The target is a Macro domain-containing protein from Sphingobacteriaceae.

Target sequence (possibly a single domain): MMDSEDVIQVNTVGVMGKGIALQFKNEFAYNYSVYRKACLAGEFKVGNLLVVEDINLLLGERLIINFPTKTHWRLPSEYNYIEQGLLSLATFMVR

Starting nanobody, numbered sequentially like the target: QVQLQESGGGLVQAGGSLRLSCAAAGRDASIFEYGWFRQAPGKEREFVGTMFVPGGTTYYADSVKGRFIISRDNAKNTVYLQMNSLKPEDTAVYYCAAKAVYSTSTRPNIYWGQGTQVTVSS

Backbone model:
């Protein structure tokens, strides 16, 4: 089903904040662990995607596409980060 | 391979309590979520509750909220389901489930126990 893929906007510092983002972090904790590890190692940067296969006991399997739109959770997204990420996403989706 | 072993099921009178245990065994894997499900005769398997391992956040089905409590022994890779104020409609086979990822893998899977029977008499 097309619902098995989720694109989430993230920062490259490795923080999923409060509210809805915190709930997503809890529901897909494996994705969060991979995302945070990549951020802390400096391996995940704007302009690239981090794609993780995860699963939730209620929601089932999800392909999570971590889309970096910010370099810090307190900062706004920047157009060139979004543009580069969209190109990467388009390449991934064709692949 | 992750293996789950449920225990603690049995026969209990309405209004009573039972505590189910689910021991997880399997080296080289990290568990990210535990869940409890149940299946009554002639019905589909139904969600009871889940616990996300980071932080210990729990969610419950409305039918058990306030009566059932999921807890975890951090030292033993064991999750519990404390069932209070039991009703005949709680009669079912109860299954433990876990989301786990092997250290050699990048893909989580769901693992299921064999189930334990809970029967609540009126």
């Amino acid at each position: 089903m097309m619902d098995s893929e989720d694109v989430i906007q993230v920062n490259t510092v490795g923080v999923m904040g409060k509210g809805i983002a915190l709930q997503f972090k809890n529901e897909f904790a494996y994705n969060y662990s991979v995302y945070r590890k990549a951020c802390l190692a400096g391996e995940f940067k704007v302009g690239n995607l981090l794609v993780v296969e995860d699963i939730n006991l209620l929601l089932g399997e999800r392909l999570i596409i971590n889309f970096p739109t910010k370099t810090h959770w307190r900062l706004p997204s920047e157009y060139n980060y979004i543009e580069q990420g969209l190109l990467s996403l388009a390449t991934f989706m064709v692949r | 391979q992750v293996q789950l072993q449920e225990s603690g099921g049995g026969l209990v009178q309405a209004g009573g309590s039972l505590r189910l245990s689910c021991a997880a065994a399997g080296r080289d894997a990290s568990i990210f979520e535990y869940g409890w499900f149940r299946q009554a005769p002639g019905k589909e398997r139904e969600f009871v509750g889940t616990m996300f391992v980071p932080g210990g956040t729990t969610y419950y089905a409305d039918s058990v909220k306030g009566r059932f409590i999921i807890s975890r022994d951090n030292a033993k890779n064991t999750v519990y389901l404390q069932m209070n104020s039991l009703k005949p409609e709680d009669t079912a086979v109860y299954y433990c489930a876990a989301k786990a990822v092997y250290s050699t893998s990048t893909r989580p899977n769901i693992y299921w126990g064999q189930g334990t029977q809970v029967t609540v008499s009126s």

All structures and outcomes here were computed, with each verdict resting on a predicted complex and none on an experiment.

## Candidate 1

G35S + F52W + P108L was predicted to bind far more weakly than the starting design, and the complex could not be modelled reliably. Binder G35 had grazed target L57, F52 in CDR2 had rested on the target's helical N26 and E27, and P108 in CDR3 had nestled against target Y30, E53, D54 and I55. Each replacement added bulk, so crowding was plausible, but no single mutation could be blamed.

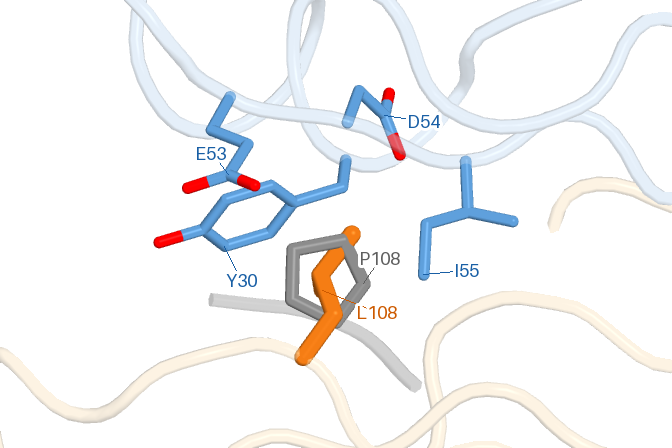
P108L beside target Y30, E53, D54 and I55, with the old side chain gray, the new one orange and target residues blue. Dashes in these pictures mark polar contacts in a single prediction; the description keeps to bonds found in a majority of the models.

## Candidate 2

K99W alone produced a large predicted loss. In CDR3, the binder's lysine had formed a salt bridge with target D54, lain against I55 and hydrogen-bonded to its backbone. No credible complex emerged with tryptophan, whose broad, rigid ring may not have fitted beside this target strand.

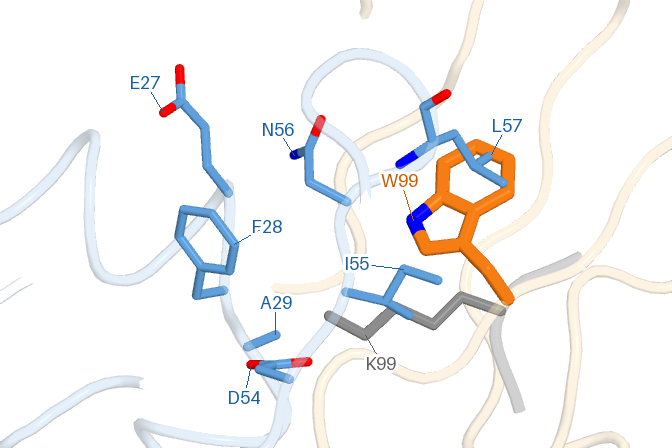
K99W laid onto the earlier pose, near target D54, I55, N56 and L57.

## Candidate 3

T50E was predicted to be strongly deleterious, leaving the binding mode unresolved. The binder's CDR2 threonine had only brushed L57 in a target loop. A longer, charged side chain was probably hard to accommodate next to that nonpolar leucine.

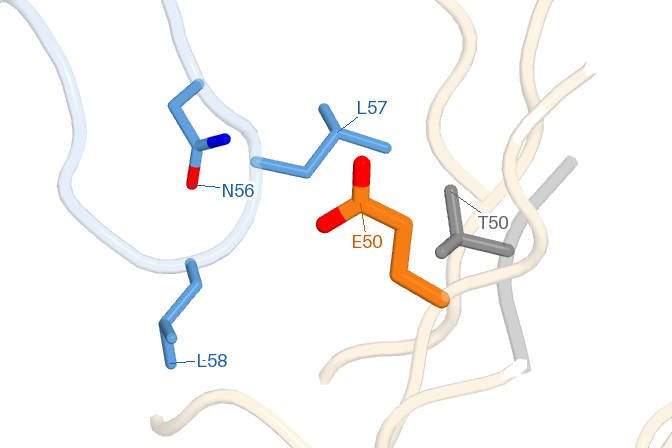
T50E near target N56, L57 and L58.

## Candidate 4

A97W was predicted to be neutral, so the starting design remained the incumbent. Tryptophan lay against target L57, as the CDR3 alanine had. Binder W112 also gained contact with that leucine, while binder E33 lost its packing there, suggesting that the ring redistributed contact without improving it.

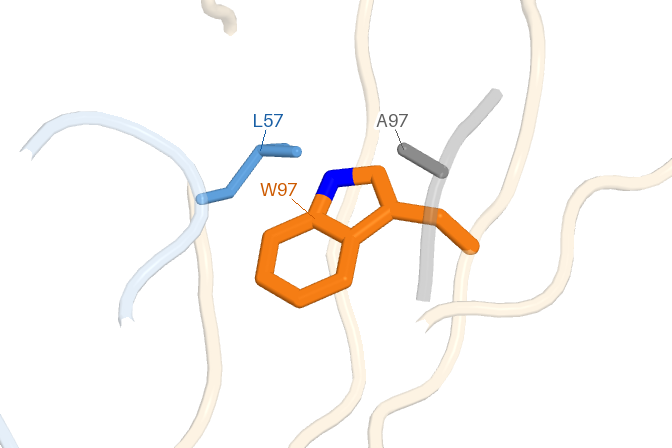
A97W beside target L57.

## Candidate 5

With G35N + A97R + I110L, predicted binding weakened sharply and the nanobody had no dependable placement. All three binder positions had bordered target L57, and I110 had also touched I55. Polar asparagine and charged arginine may have suited this hydrophobic patch poorly, although the reshaped side chain at 110 could also have contributed.

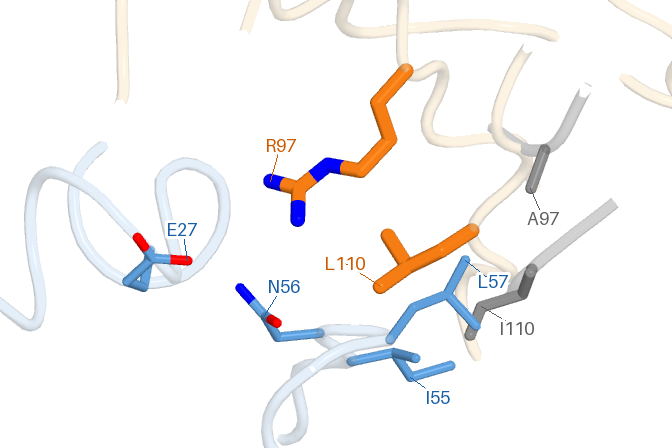
I110L and A97R near target E27, I55, N56 and L57.

## Candidate 6

E33K + T106R gave a large predicted loss, with no trustworthy pose. Binder E33 in CDR1 had rested against target L57 and hydrogen-bonded to its backbone, while T106 in CDR3 had bonded through its own backbone to target Y30. Lysine cannot accept a hydrogen bond as glutamate can, but its effect was inseparable from that of the arginine.

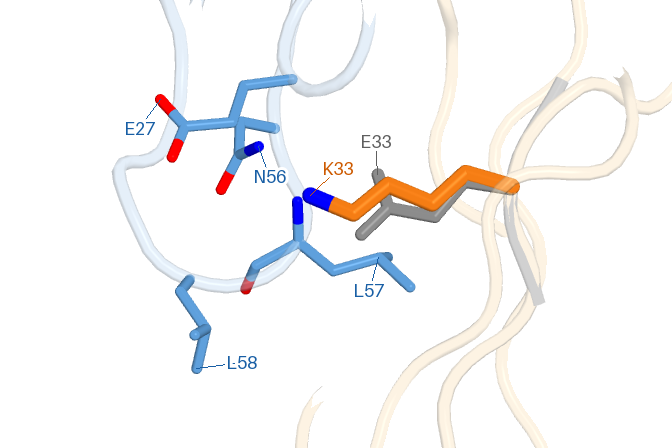
E33K laid onto the earlier pose, near target E27, N56, L57 and L58.

## Candidate 7

E33Q + G35D was likewise predicted to bind much more weakly. Glutamine could in principle have preserved the bond to the backbone of target L57, whereas aspartate introduced a charge where the binder's glycine had skimmed that leucine. Aspartate was therefore the likelier culprit, though no reliable structure showed this.

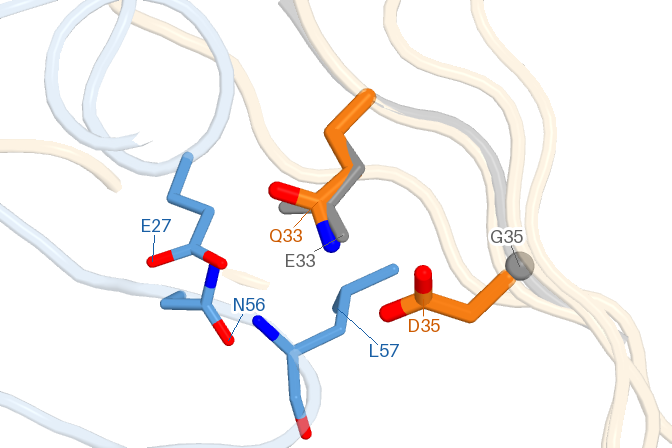
E33Q and G35D laid onto the earlier pose, near target E27, N56 and L57.

## Candidate 8

Y59N + I110V was predicted to bind more tightly and became the incumbent. Binder position 59 in CDR2 made no lasting target contact with either residue. Valine at 110 kept isoleucine's contacts with target I55 and L57, and binder T50 now settled against L57. The smaller side chain may have allowed a closer fit, although the gain belonged to the pair.

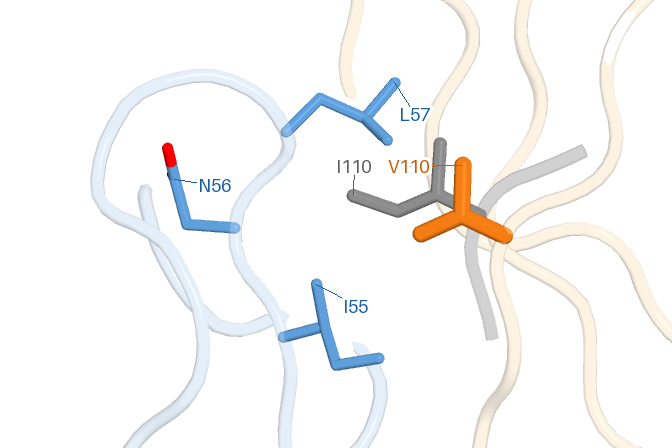
I110V beside target I55, N56 and L57.

## Candidate 9

Against the new incumbent, F32M + T50W + V101P was predicted to be severely deleterious, and its pose was uncertain. Binder F32 in CDR1 had covered A29, Y30 and S33 on the target helix, and V101 in CDR3 had also met Y30. Losing the aromatic ring or constraining the loop could have disturbed that packing. Tryptophan at binder position 50, like glutamate earlier, may have been too large beside target L57.

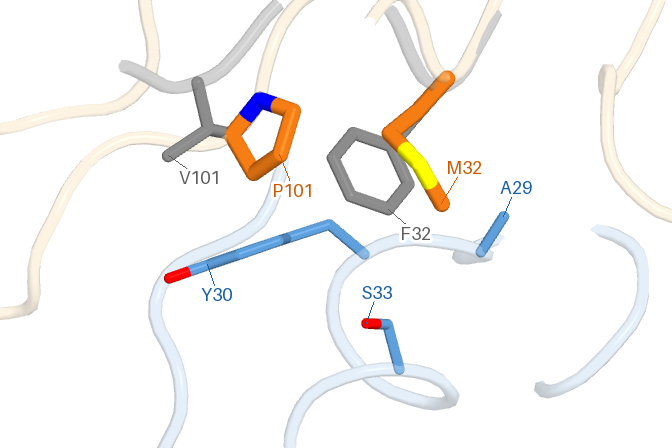
F32M and V101P laid onto the earlier pose, near target A29, Y30 and S33.

## Candidate 10

A large predicted loss followed F32W + T106W + R107H, for which no convincing complex was obtained. Binder F32 and T106 had both engaged target Y30, where larger rings might have clashed. Histidine, shorter and mostly uncharged, was also unlikely to sustain the salt bridge from binder R107 to target E53.

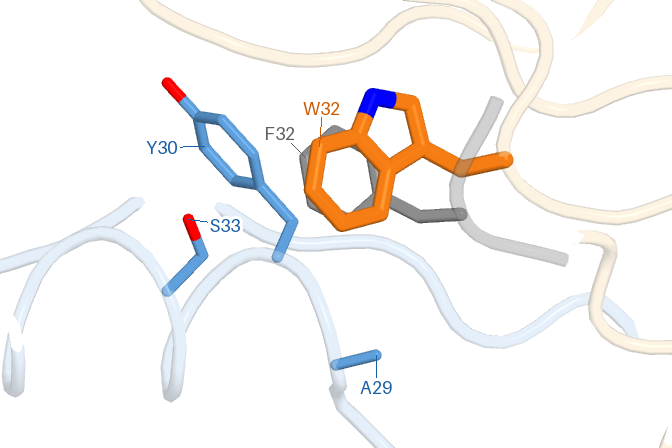
F32W near target A29, Y30 and S33.

## Candidate 11

V101P + T106P was predicted to weaken binding greatly, and the nanobody could not be placed with confidence. Both binder residues had held target Y30, V101 by packing and T106 by a backbone hydrogen bond. Proline restricts the backbone and lacks an amide hydrogen, so either mutation might have distorted CDR3.

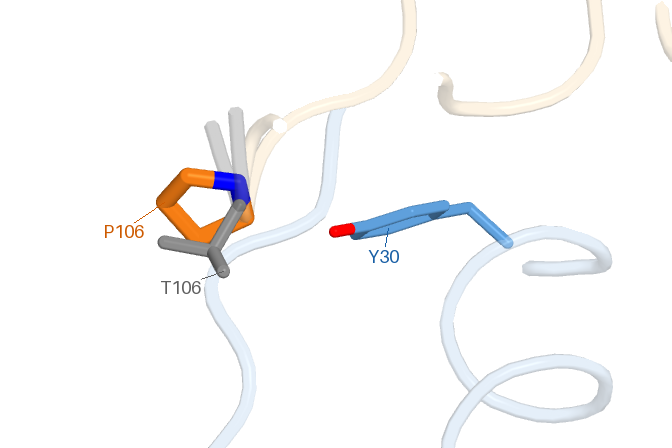
T106P near target Y30.

## Candidate 12

For E33F + P54L, the prediction was again much weaker binding, without a settled pose. Binder E33 had contacted target N56 and L57, and phenylalanine could not reproduce its hydrogen bond to the L57 backbone. Leucine replaced the CDR2 proline that had leaned on target A29, and its share of the loss was unknown.

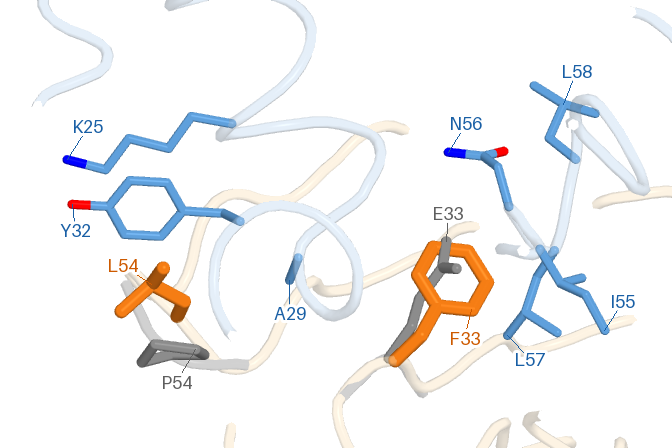
E33F and P54L laid onto the earlier pose, near target A29, N56 and L57.

## Candidate 13

E33D + G35N + V110I brought a steep predicted loss and no reliable model. At binder position 33, aspartate may have been too short to reach the backbone of target L57, while asparagine at 35 added polar bulk near that leucine. Isoleucine at 110 had supported a defined pose in the starting design, making the reversion a less likely cause.

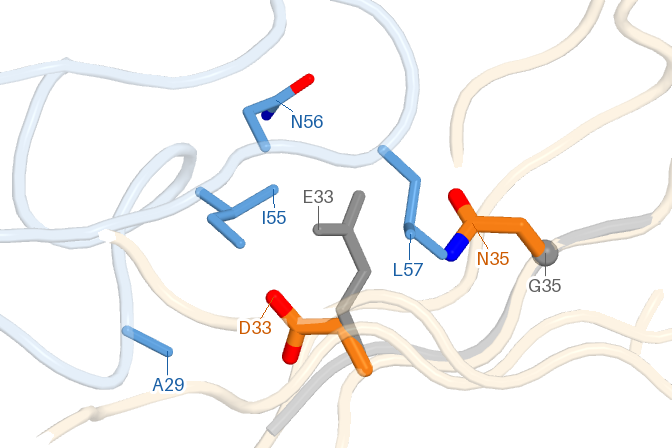
E33D and G35N laid onto the earlier pose, near target I55, N56 and L57.

## Candidate 14

T57A + R107Y + N109G was predicted to bind more weakly, though it retained a pose. Tyrosine at binder position 107 only grazed target Y30 and E53, forfeiting arginine's salt bridge to E53. This was the likeliest cause, since binder position 57 had no stable target contact and 109 merely brushed target I55, both before and after.

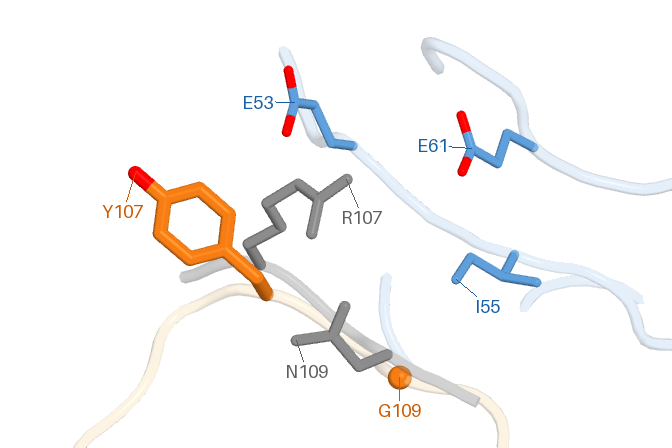
R107Y and N109G near target E53, I55 and E61.

## Candidate 15

K99S yielded a predicted gain and was added to the incumbent. The binder's serine only lightly touched target I55 and L57, giving up lysine's salt bridge to D54 and hydrogen bond to the I55 backbone. The contacts did not explain the improvement. Together with the tryptophan result, it suggested that this position had little room and did not need a charge.

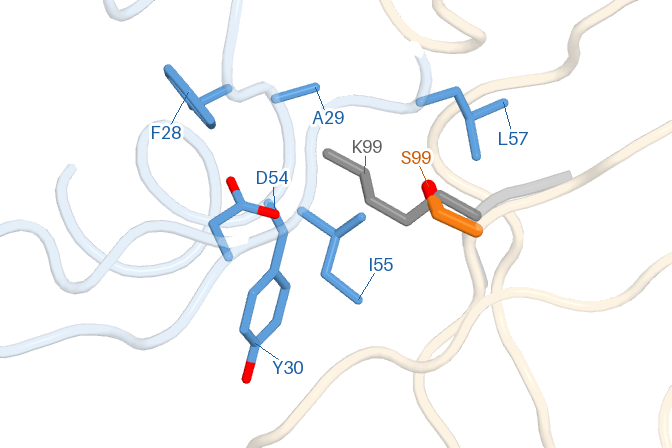
K99S near target D54, I55 and L57.

## Candidate 16

E33Q + P54E + T57S was predicted to be beneficial, and all three mutations were kept. Binder Q33 preserved both the packing against target L57 and the bond to its backbone, strengthening the suspicion that G35D had caused the loss in candidate 7. Binder position 54 lost contact with target A29, while binder F52 shifted from target N26 to A29. Binder position 57 still made no lasting contact, and the gain could not be assigned to one mutation.

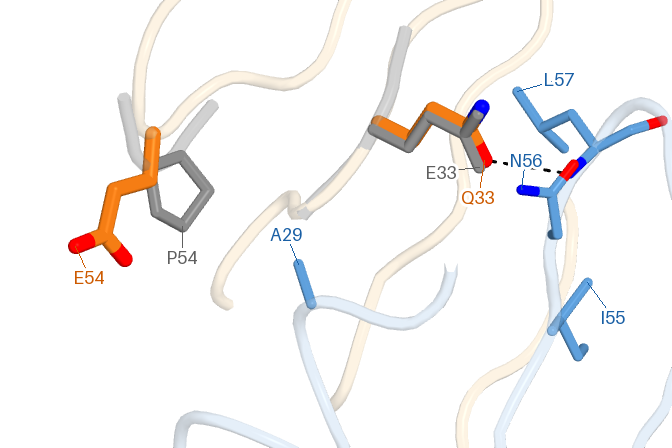
E33Q and P54E near target A29, I55, N56 and L57.

## The final design and the target's preferences

The best design carried E33Q + P54E + T57S + Y59N + K99S + I110V. It was predicted to bind far more tightly than the start, with moderate confidence in the modelled interface.

Final sequence: QVQLQESGGGLVQAGGSLRLSCAAAGRDASIFQYGWFRQAPGKEREFVGTMFVEGGSTNYADSVKGRFIISRDNAKNTVYLQMNSLKPEDTAVYYCAASAVYSTSTRPNVYWGQGTQVTVSS

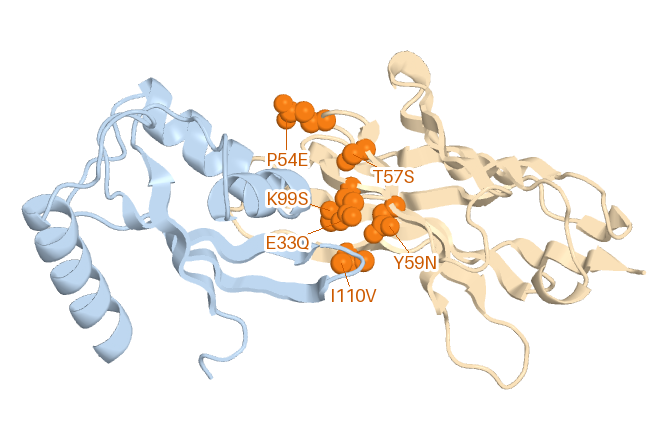
The final complex, with the target pale blue, the binder pale orange and side chains that differ from the start as orange spheres.

The predictions favored a compact, largely nonpolar fit around target I55, L57 and L58, supplied by binder V110, S99 and framework residues F37 and F47. They favored a small residue at binder position 99 and, at 33, a side chain of glutamine or glutamate length able to hydrogen-bond to the L57 backbone. On the target helix, the best models retained binder aromatics F32 and F52 across E27, A29 and Y30, with V101, P108 and the T106 backbone gathered around Y30. Binder R107 supplied a positive partner for target E53, whereas the salt bridge to D54 was dispensable.

The predictions argued against tryptophan at binder position 99 and glutamate at 50, although tryptophan was tolerated at 97. More tentatively, because these mutations came only in combinations, they favored keeping G35 and R107 and avoiding bulk at 50, arginine at 97 and new prolines in CDR3.